# Fitting a minibinder to a BPSL0067 family protein

The starting design is a helical minibinder of 71 residues that lies across strands and loops of its target, a BPSL0067 family protein.

Target sequence: MPYLMNVEEASVYGKRKFVNTKGHTECVEFVRQVTAAPQTSLWIRGRLVKSIKPGELARGTAIATFDDHAKYPTDSSGRHAAIYLSHDSRGIVVLDQWNSQGEVLQRVIRFHRPPGTKRSNDGDSFYVIE

Starting binder: SFAELKAFLLENFGARGALFAEFFRRQLPEVRRAARRAARARGLRNYSLLDYFEDNRDEFMRQFRREYRLQ

Here is the predicted structure of the unmutated complex.
Amino acid sequence: MPYLMNVEEASVYGKRKFVNTKGHTECVEFVRQVTAAPQTSLWIRGRLVKSIKPGELARGTAIATFDDHAKYPTDSSGRHAAIYLSHDSRGIVVLDQWNSQGEVLQRVIRFHRPPGTKRSNDGDSFYVIE
Amino acid sequence: SFAELKAFLLENFGARGALFAEFFRRQLPEVRRAARRAARARGLRNYSLLDYFEDNRDEFMRQFRREYRLQ
């Protein structure tokens, strides 16, 4: 069962910070504070976002990258979690937070990235969190 | 191209996008050289400035925040 954002989009869009107990603005912290998603070790890899027809995935759905063992990754190839807004042939429009970014912003995570692109910047690597 | 990167920054960073684009414009020769070196090191034939930005997003974001004293 997918997890949906349970707060108004306007209340998180641009400039709001979601911090962990150490004061860090991590991507997972945002997702967990605005959805009912559990800790990352309990995440189940759902459908590949790219494979879902645009318009058939609900705006506000929690999405993330997963490794080859269907776990939220711990390797050096990148990992990310975000809130899905929409997608088309270009990429996935998300709300996300990064430590380097320091706040929740909207961005496009493009499909069809060059070989070697880390999962966090590769729209082809994102799945629904279940 | 820089035009593609500029368009992306304006679309994805709200009011800060123009500042971010100007940050890159001032350093464009250096950024182009770095992108070409990165592409060669990875054997990539169609590696754009936008690709280079996205692959180094964390570092560019840190530089941008430092340059414009963003908290």
């Amino acid at each position: 069962m997918p997890y949906l954002m349970n707060v108004e989009e306007a209340s998180v869009y641009g400039k709001r910070k979601f911090v962990n107990t150490k004061g860090h603005t991590e991507c997972v912290e945002f997702v967990r504070q605005v959805t009912a998603a559990p800790q990352t070790s309990l995440w189940i890899r759902g459908r590949l976002v790219k494979s879902i027809k645009p318009g058939e995935l609900a705006r506000g759905t929690a999405i993330a990258t997963f490794d080859d063992h269907a776990k939220y990754p711990t390797d050096s190839s990148g990992r990310h979690a975000a809130i899905y807004l929409s997608h088309d042939s270009r990429g996935i429009v998300v709300l996300d937070q990064w430590n380097s970014q320091g706040e929740v912003l909207q961005r496009v995570i493009r499909f069809h990235r060059p070989p070697g692109t880390k999962r966090s910047n590769d729209g082809d690597s994102f799945y629904v969190i279940e | 191209s820089f035009a593609e990167l500029k368009a992306f920054l304006l679309e994805n960073f709200g009011a800060r996008g123009a500042l971010f684009a100007e940050f890159f414009r001032r350093q464009l020769p250096e950024v182009r050289r770095a992108a070409r070196r990165a592409a060669r090191a990875r054997g990539l034939r169609n590696y754009s400035l936008l690709d280079y930005f996205e692959d180094n997003r964390d570092e560019f974001m840190r530089q941008f925040r430092r340059e414009y004293r963003l908290q």

The binder's third helix presents acidic side chains to the target's Arg110 and Arg113, then runs alongside the target loop from Trp98 to Gln101. The binder loop after the first helix meets the target strand carrying Leu105 through Val108, while the binder's Leu44 and Tyr47 rest by the target's Pro114. On the flanks, binder Glu11 pairs with target Arg90, and binder Arg16 with target Glu103.

All structures and binding effects here come from computation, not measurement. Each mutant is built from and compared with the template, meaning the best design so far.

## 1. M61N

The binder's Met61, on the third helix, leans against the target's Ser100 and Gln101. Is M61N a predicted upgrade or downgrade for binding?

A downgrade. The mutant has no reliable bound pose, so its contacts are unknown. In this setting, the shorter, polar asparagine may fail to replace the surface that methionine covers.

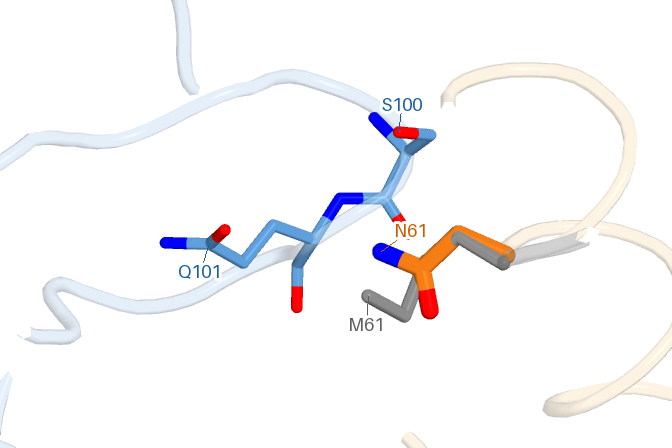
M61N beside the target's Ser100 and Gln101, with the old side chain gray, the new one orange and target residues blue. Dashes in these pictures mark polar contacts in a single prediction; the text follows the consensus of the predictions, so the two can differ.

## 2. D51G

Asp51, on the binder's third helix, forms salt bridges with the target's Arg110 and Arg113, makes a backbone hydrogen bond to Arg113 and touches Pro114. Would D51G be expected to outcompete the template?

No, plausibly it would lose. No convincing complex emerges. Glycine removes a charge suited to both arginines and may also loosen the helix.

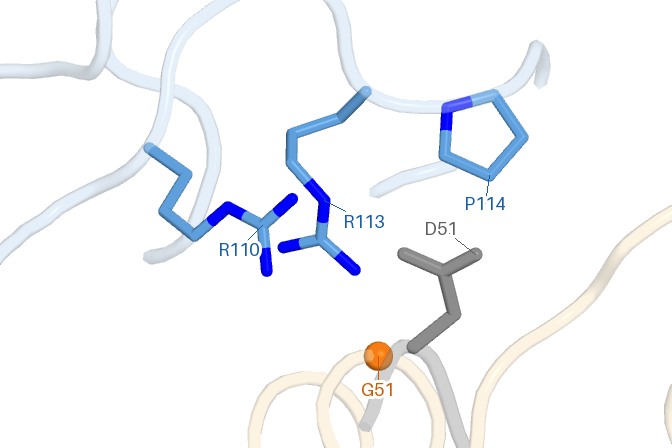
D51G with the target's Arg110, Arg113 and Pro114.

## 3. L50W

Leu50, also on the binder's third helix, rests against the target's Arg110. Is predicted binding preserved, improved or reduced after L50W?

Reduced, and the binder's placement is uncertain. Tryptophan can stack against arginine, but its double ring may be too bulky here.

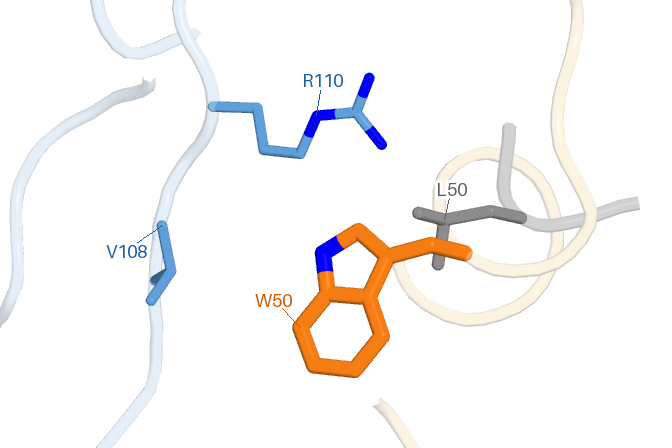
L50W near the target's Val108 and Arg110.

## 4. F13L + R57I

The binder's loop residue Phe13 only grazes the target's Leu105. Its Arg57, on the third helix, hydrogen-bonds to the target's Gln101 but sits near the likewise positive Arg107. What would you anticipate from F13L + R57I?

A predicted improvement, and this mutant becomes the template. Leu13 still just brushes Leu105, while Ile57 settles against the target's Trp98. The binder's Asp58 trades close packing with Trp98 and Ser100 for a hydrogen bond to Trp98, and its Glu54 gains contact with Arg110. Replacing a repelled charge with a hydrophobic contact is an appealing explanation, though this pair cannot show which mutation is responsible.

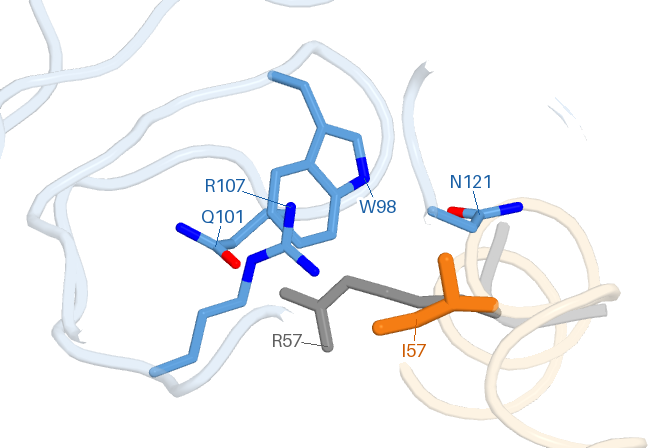
R57I among the target's Trp98, Gln101, Arg107 and Asn121.

## 5. L50W

In the new template, the binder's Leu50 still lies against the target's Arg110. After L50W, is the binder predicted to bind more or less avidly?

Far less avidly, it seems. Again there is no dependable pose, suggesting that the changes at positions 13 and 57 make no room for the large ring.

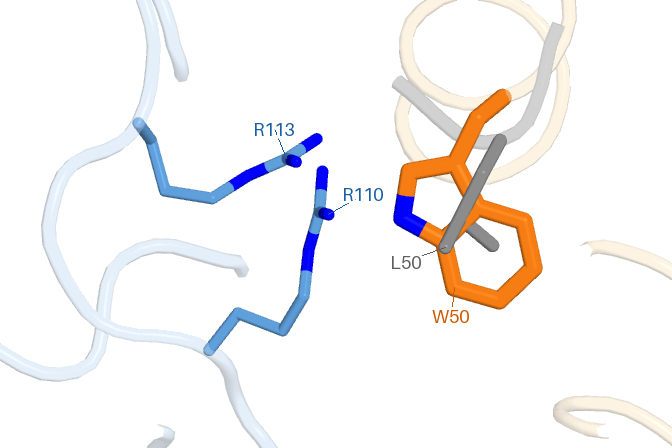
L50W beside the target's Arg110 and Arg113.

## 6. D55Q

Asp55, on the binder's third helix, makes a salt bridge with the target's Arg113. Does D55Q model as an upgrade or a downgrade?

A large downgrade, with no trustworthy pose. Glutamine can form hydrogen bonds but is neutral, so the missing attraction to Arg113 is the likely cost.

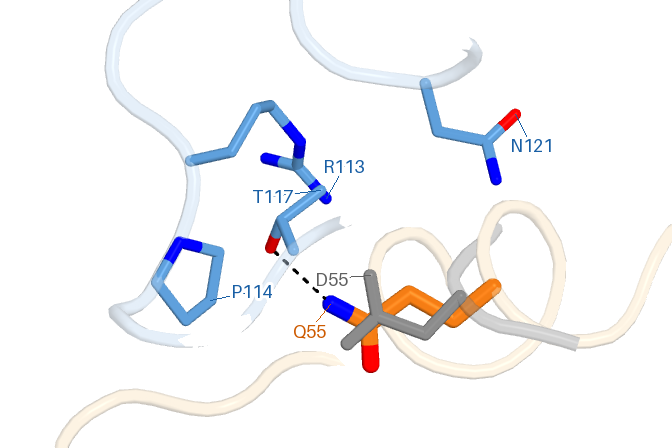
D55Q with the target's Arg113, Pro114, Thr117 and Asn121.

## 7. Y47D

The binder's Tyr47, in the loop before the third helix, lies against the target's Pro114. Would Y47D be predicted to outcompete the template?

No, it would plausibly lose by a wide margin. Its position on the target is unresolved. Aromatic rings pair well with proline, and a small, charged aspartate probably offers no comparable surface.

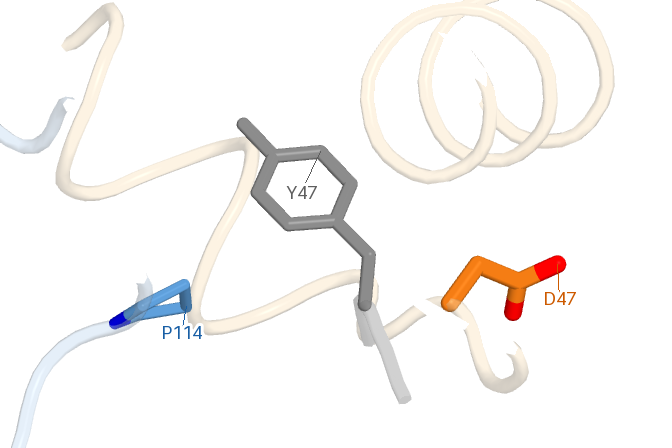
Y47D next to the target's Pro114.

## 8. R42E + M61I

Arg42, on the binder's second helix, hydrogen-bonds to the backbone of the target's Pro115, while Met61 touches the target's Ser100 and Gln101. Does R42E + M61I preserve, improve or reduce computed binding?

It reduces it sharply, leaving no credible pose. Glutamate cannot donate arginine's hydrogen bond, and branched isoleucine may fit the target loop poorly. Either or both could be responsible.

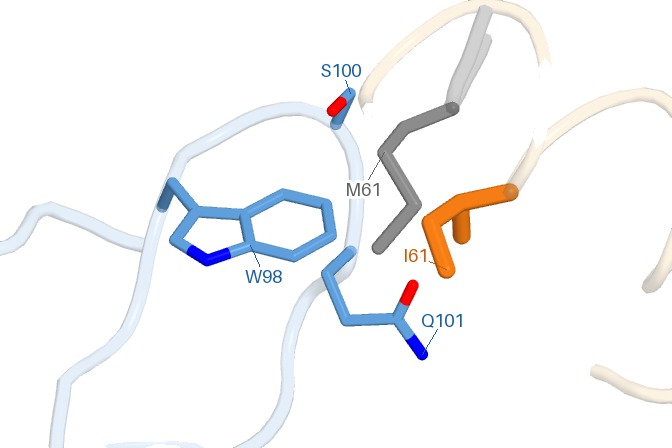
M61I by the target's Trp98, Ser100 and Gln101.

## 9. M61N

The binder's Met61 still meets the target's Ser100 and Gln101, now with Ile57 one helical turn away. If you tried M61N here, what would you anticipate?

A large predicted improvement, giving a new template. Asn61 nestles against Ser100 and hydrogen-bonds to it. Farther off, the binder's Leu13 now contacts the target's Leu105 and Arg107 and forms a backbone-to-backbone hydrogen bond with Gln106.

The same mutation fared worse in the starting design, so its value depends on F13L, R57I or both. Perhaps Ile57 seats the helix where a short amide can reach the serine.

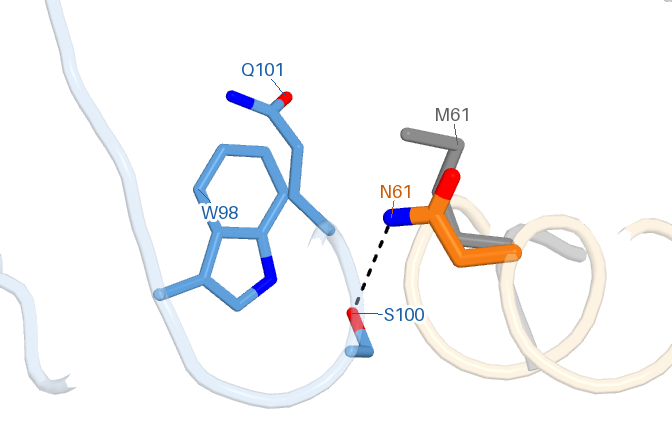
M61N with the target's Trp98, Ser100 and Gln101.

## 10. L50I

The binder's Leu50 continues to touch the target's Arg110. With its isomer substituted in L50I, is modelled binding more or less avid?

Much less avid, it seems. Ile50 still touches Arg110, and the binder's Asn12 gains contact with the target's Val108, while its Glu54 loses a backbone hydrogen bond to the target's Asn121. These small shifts do not explain so large a drop. Together with the tryptophan mutants, the result suggests that leucine's particular shape matters.

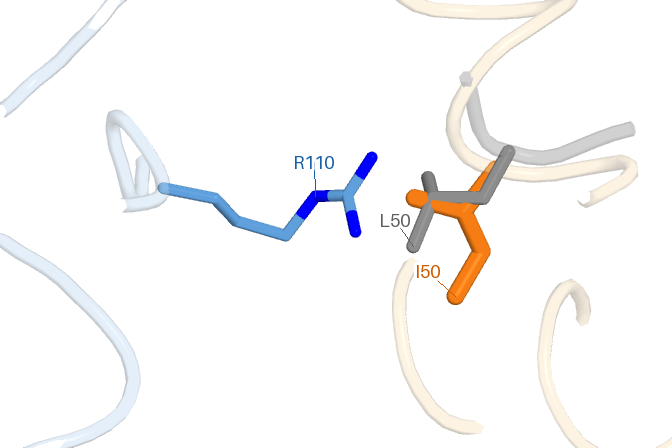
L50I against the target's Arg110.

## 11. E54F

Glu54, on the binder's third helix, lies against the target's Arg110 and Arg113, forms salt bridges with both and has a backbone hydrogen bond to Asn121. Is E54F an upgrade or a downgrade in the predictions?

A steep downgrade, without a well-defined complex. Phenylalanine probably crowds the arginines while leaving their charge less well balanced.

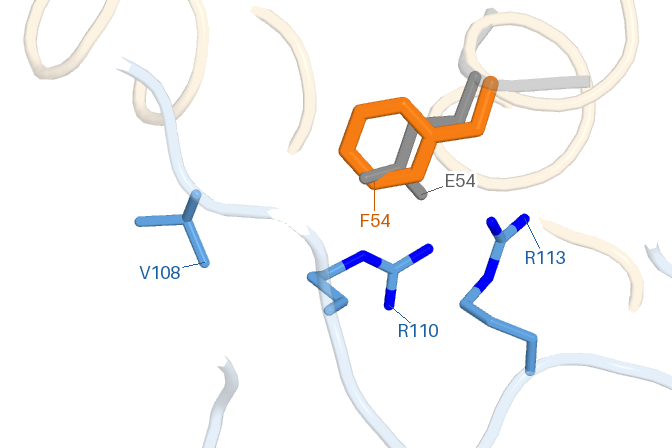
E54F laid onto the template's pose, with the target's Val108, Arg110 and Arg113.

## 12. N12S + L13Q

In the binder's first loop, Asn12 touches the target's Arg107 and hydrogen-bonds to the Val108 backbone. Its neighbour Leu13 contacts the target's Leu105 and Arg107 and pairs backbones with Gln106. Should N12S + L13Q be expected to outcompete the template?

No, plausibly it would lose heavily. Ser12 keeps the Arg107 contact but misses the Val108 bond, and Gln13 merely skims Leu105. The loop appears to lose its grip on the strand, though the two effects cannot be separated.

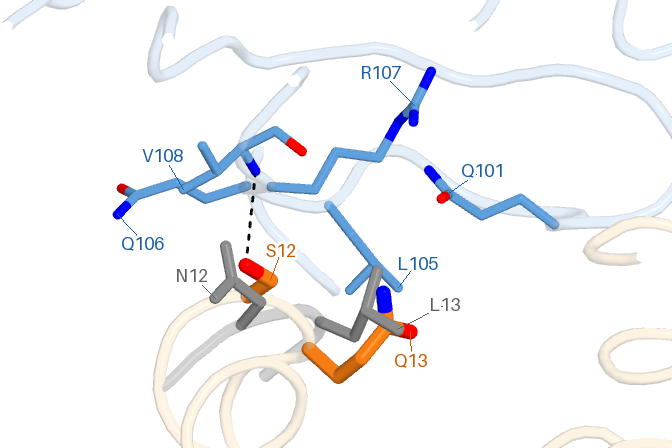
N12S + L13Q along the target's Gln101 and Leu105 through Val108.

## 13. N61T

The binder's Asn61 touches the target's Ser100 and hydrogen-bonds to it. Is predicted binding preserved, improved or reduced following N61T?

Greatly reduced. Thr61 touches Ser100 and Gln101 but lacks the hydrogen bond. The binder's Arg62 and Arg65 gain contacts with this target loop, yet its Leu13 loses Arg107, and its Arg16 loses both Leu105 and a bond to the Gln101 backbone. Being small and polar is apparently not enough, and asparagine's reach and geometry may be what count.

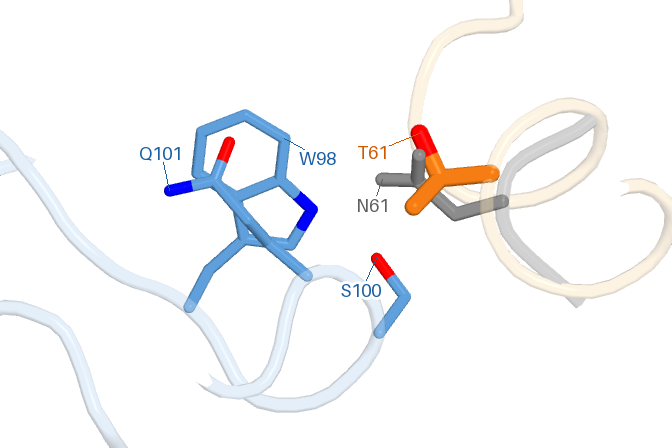
N61T near the target's Trp98, Ser100 and Gln101.

## 14. D51W

The binder's Asp51 still bridges the target's Arg110 and Arg113, with a backbone hydrogen bond to Arg113 and a contact with Pro114. What would you anticipate for binding with D51W?

A severe predicted decline, with no clear docking position. Since tiny glycine and bulky tryptophan both fare worse, the lost negative charge is the simplest shared explanation.

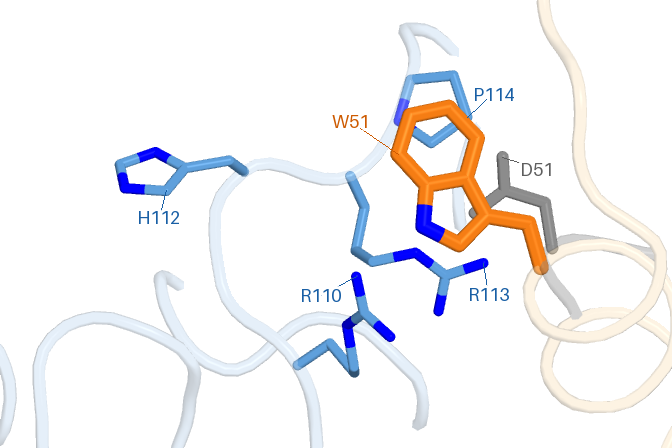
D51W among the target's Arg110, His112, Arg113 and Pro114.

## 15. E54Y

The binder's Glu54 remains paired with the target's Arg110 and Arg113, with its backbone bond to Asn121. After E54Y, is the binder expected to hold the target more or less avidly?

Far less avidly, it seems, and the pose is in doubt. Tyrosine adds a hydroxyl to the ring tried earlier, but that apparently cannot substitute for a carboxylate.

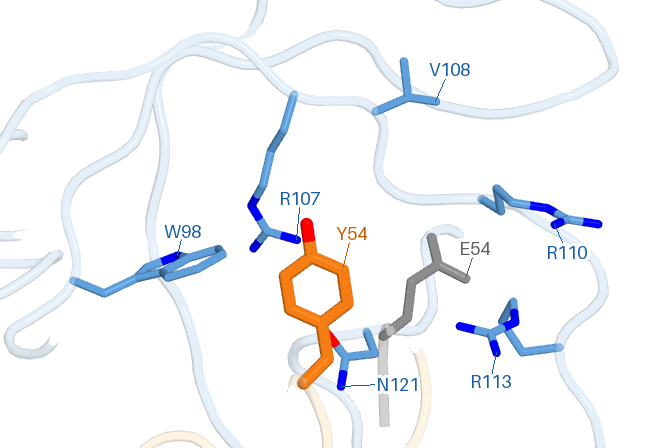
E54Y with the target's Trp98, Arg107, Val108, Arg110, Arg113 and Asn121.

## 16. R16I + Y47W

Arg16, on the binder's second helix, forms a salt bridge with the target's Glu103, hydrogen-bonds to the Gln101 backbone and touches Leu105. The binder's Tyr47 covers the target's Pro114. Is R16I + Y47W a computed upgrade or downgrade?

A major downgrade, and no reliable complex forms in the prediction. Isoleucine can make neither of arginine's polar interactions, and tryptophan may be too large beside the proline. Their separate costs are unknown.

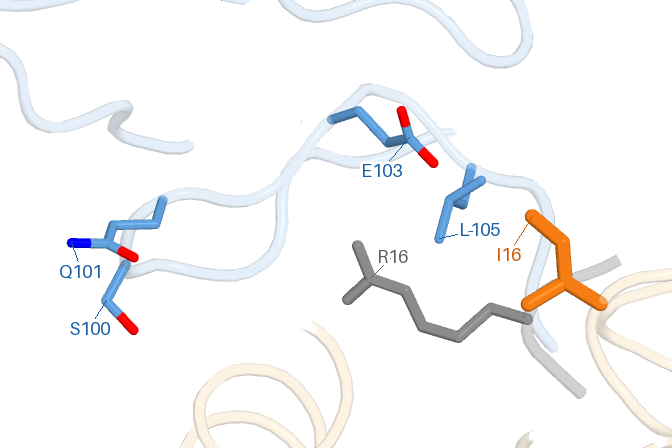
R16I facing the target's Ser100, Gln101, Glu103 and Leu105.

## 17. N12T + L13S

The binder's Asn12 and Leu13 hold the target strand from Leu105 to Val108 through side-chain contacts and hydrogen bonds to its backbone. Would N12T + L13S outcompete the template, going by the predictions?

No, it would plausibly fall far behind. Its placement is too uncertain to read contacts from. Threonine lacks asparagine's amide and serine offers little hydrophobic surface, so either could weaken the hold.

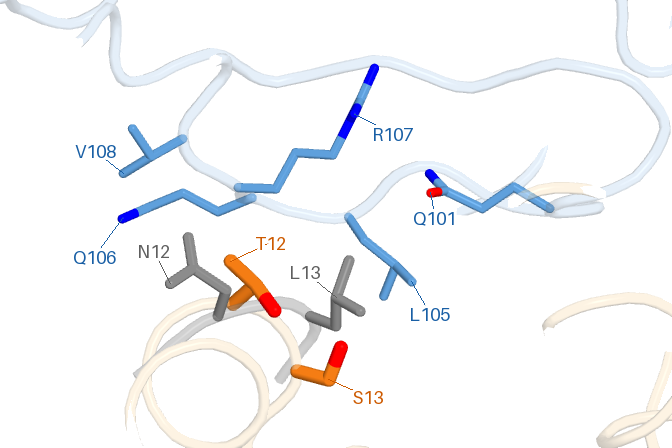
N12T + L13S laid onto the template's pose, by the target's Gln101 and Leu105 through Val108.

## 18. L13F

The binder's Leu13 lies against the target's Leu105 and Arg107 and pairs backbones with Gln106. Is modelled binding preserved, improved or reduced when L13F restores the original residue?

Improved, and this mutant becomes the template. Phe13 keeps all three interactions, and the binder's Phe8 gains contact with the target's Arg110. With the loop now seated on the strand, the broader ring probably covers it better. This also hints that R57I drove the gain in mutant 4.

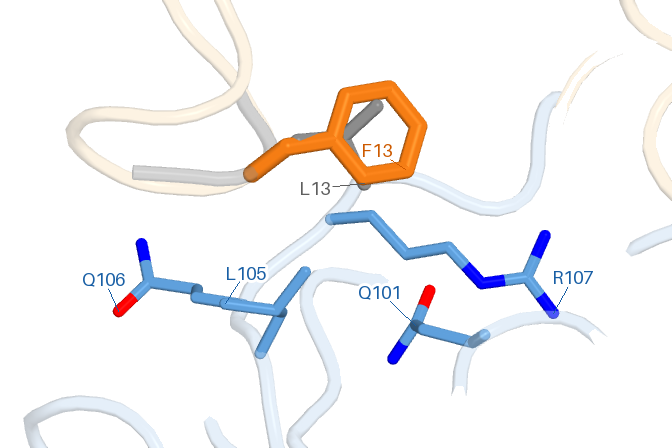
L13F with the target's Gln101, Leu105, Gln106 and Arg107.

## 19. F13V

The binder's Phe13 now spans the target's Leu105 and Arg107, its backbone bonded to that of Gln106. If you tried F13V, what would you anticipate?

A large predicted decline, with no secure pose. Valine is hydrophobic, but probably too short to span the surface that leucine and phenylalanine reach.

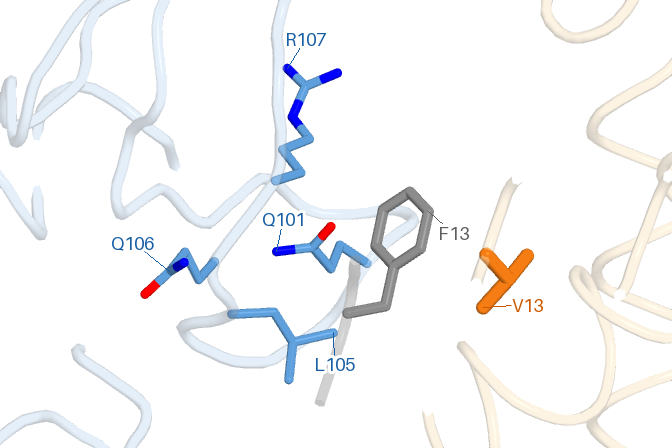
F13V laid onto the template's pose, near the target's Gln101, Leu105, Gln106 and Arg107.

## The best design and what the target favors

The best design is mutant 18: SFAELKAFLLENFGARGALFAEFFRRQLPEVRRAARRAARARGLRNYSLLDYFEDNIDEFNRQFRREYRLQ

Because position 13 returns to phenylalanine, it differs from the start only by R57I + M61N. It is predicted to bind far better, with a confidently modelled interface.

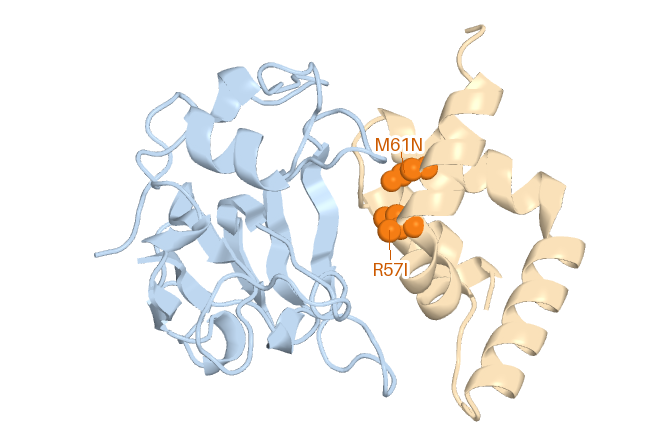
The final complex, with the target pale blue, the binder pale orange and side chains that differ from the start as orange spheres.

The predictions favor acidic residues at binder positions 51, 54 and 55, facing the target's Arg110 and Arg113. Every neutral replacement tried there fares worse. Nearby, they favor leucine at binder position 50 over isoleucine or tryptophan, and tyrosine at 47 over aspartate against the target's Pro114.

At the target's Trp98 and Ser100, the favored combination is hydrophobic Ile57 with hydrogen-bonding Asn61 on the binder. Asparagine helps only in the designs carrying Ile57, and threonine is no substitute.

Along the target strand, binder position 13 does best with a large hydrophobic side chain, phenylalanine ahead of leucine and well ahead of valine. The binder's Asn12, Arg16 and Arg42 supply hydrogen bonds to the target backbone and look worth keeping, although each was changed only alongside another residue. Overall, the predictions argue against removing paired charges, forcing large rings in beside the target's arginines, or shrinking the binder's hydrophobic contact with the strand.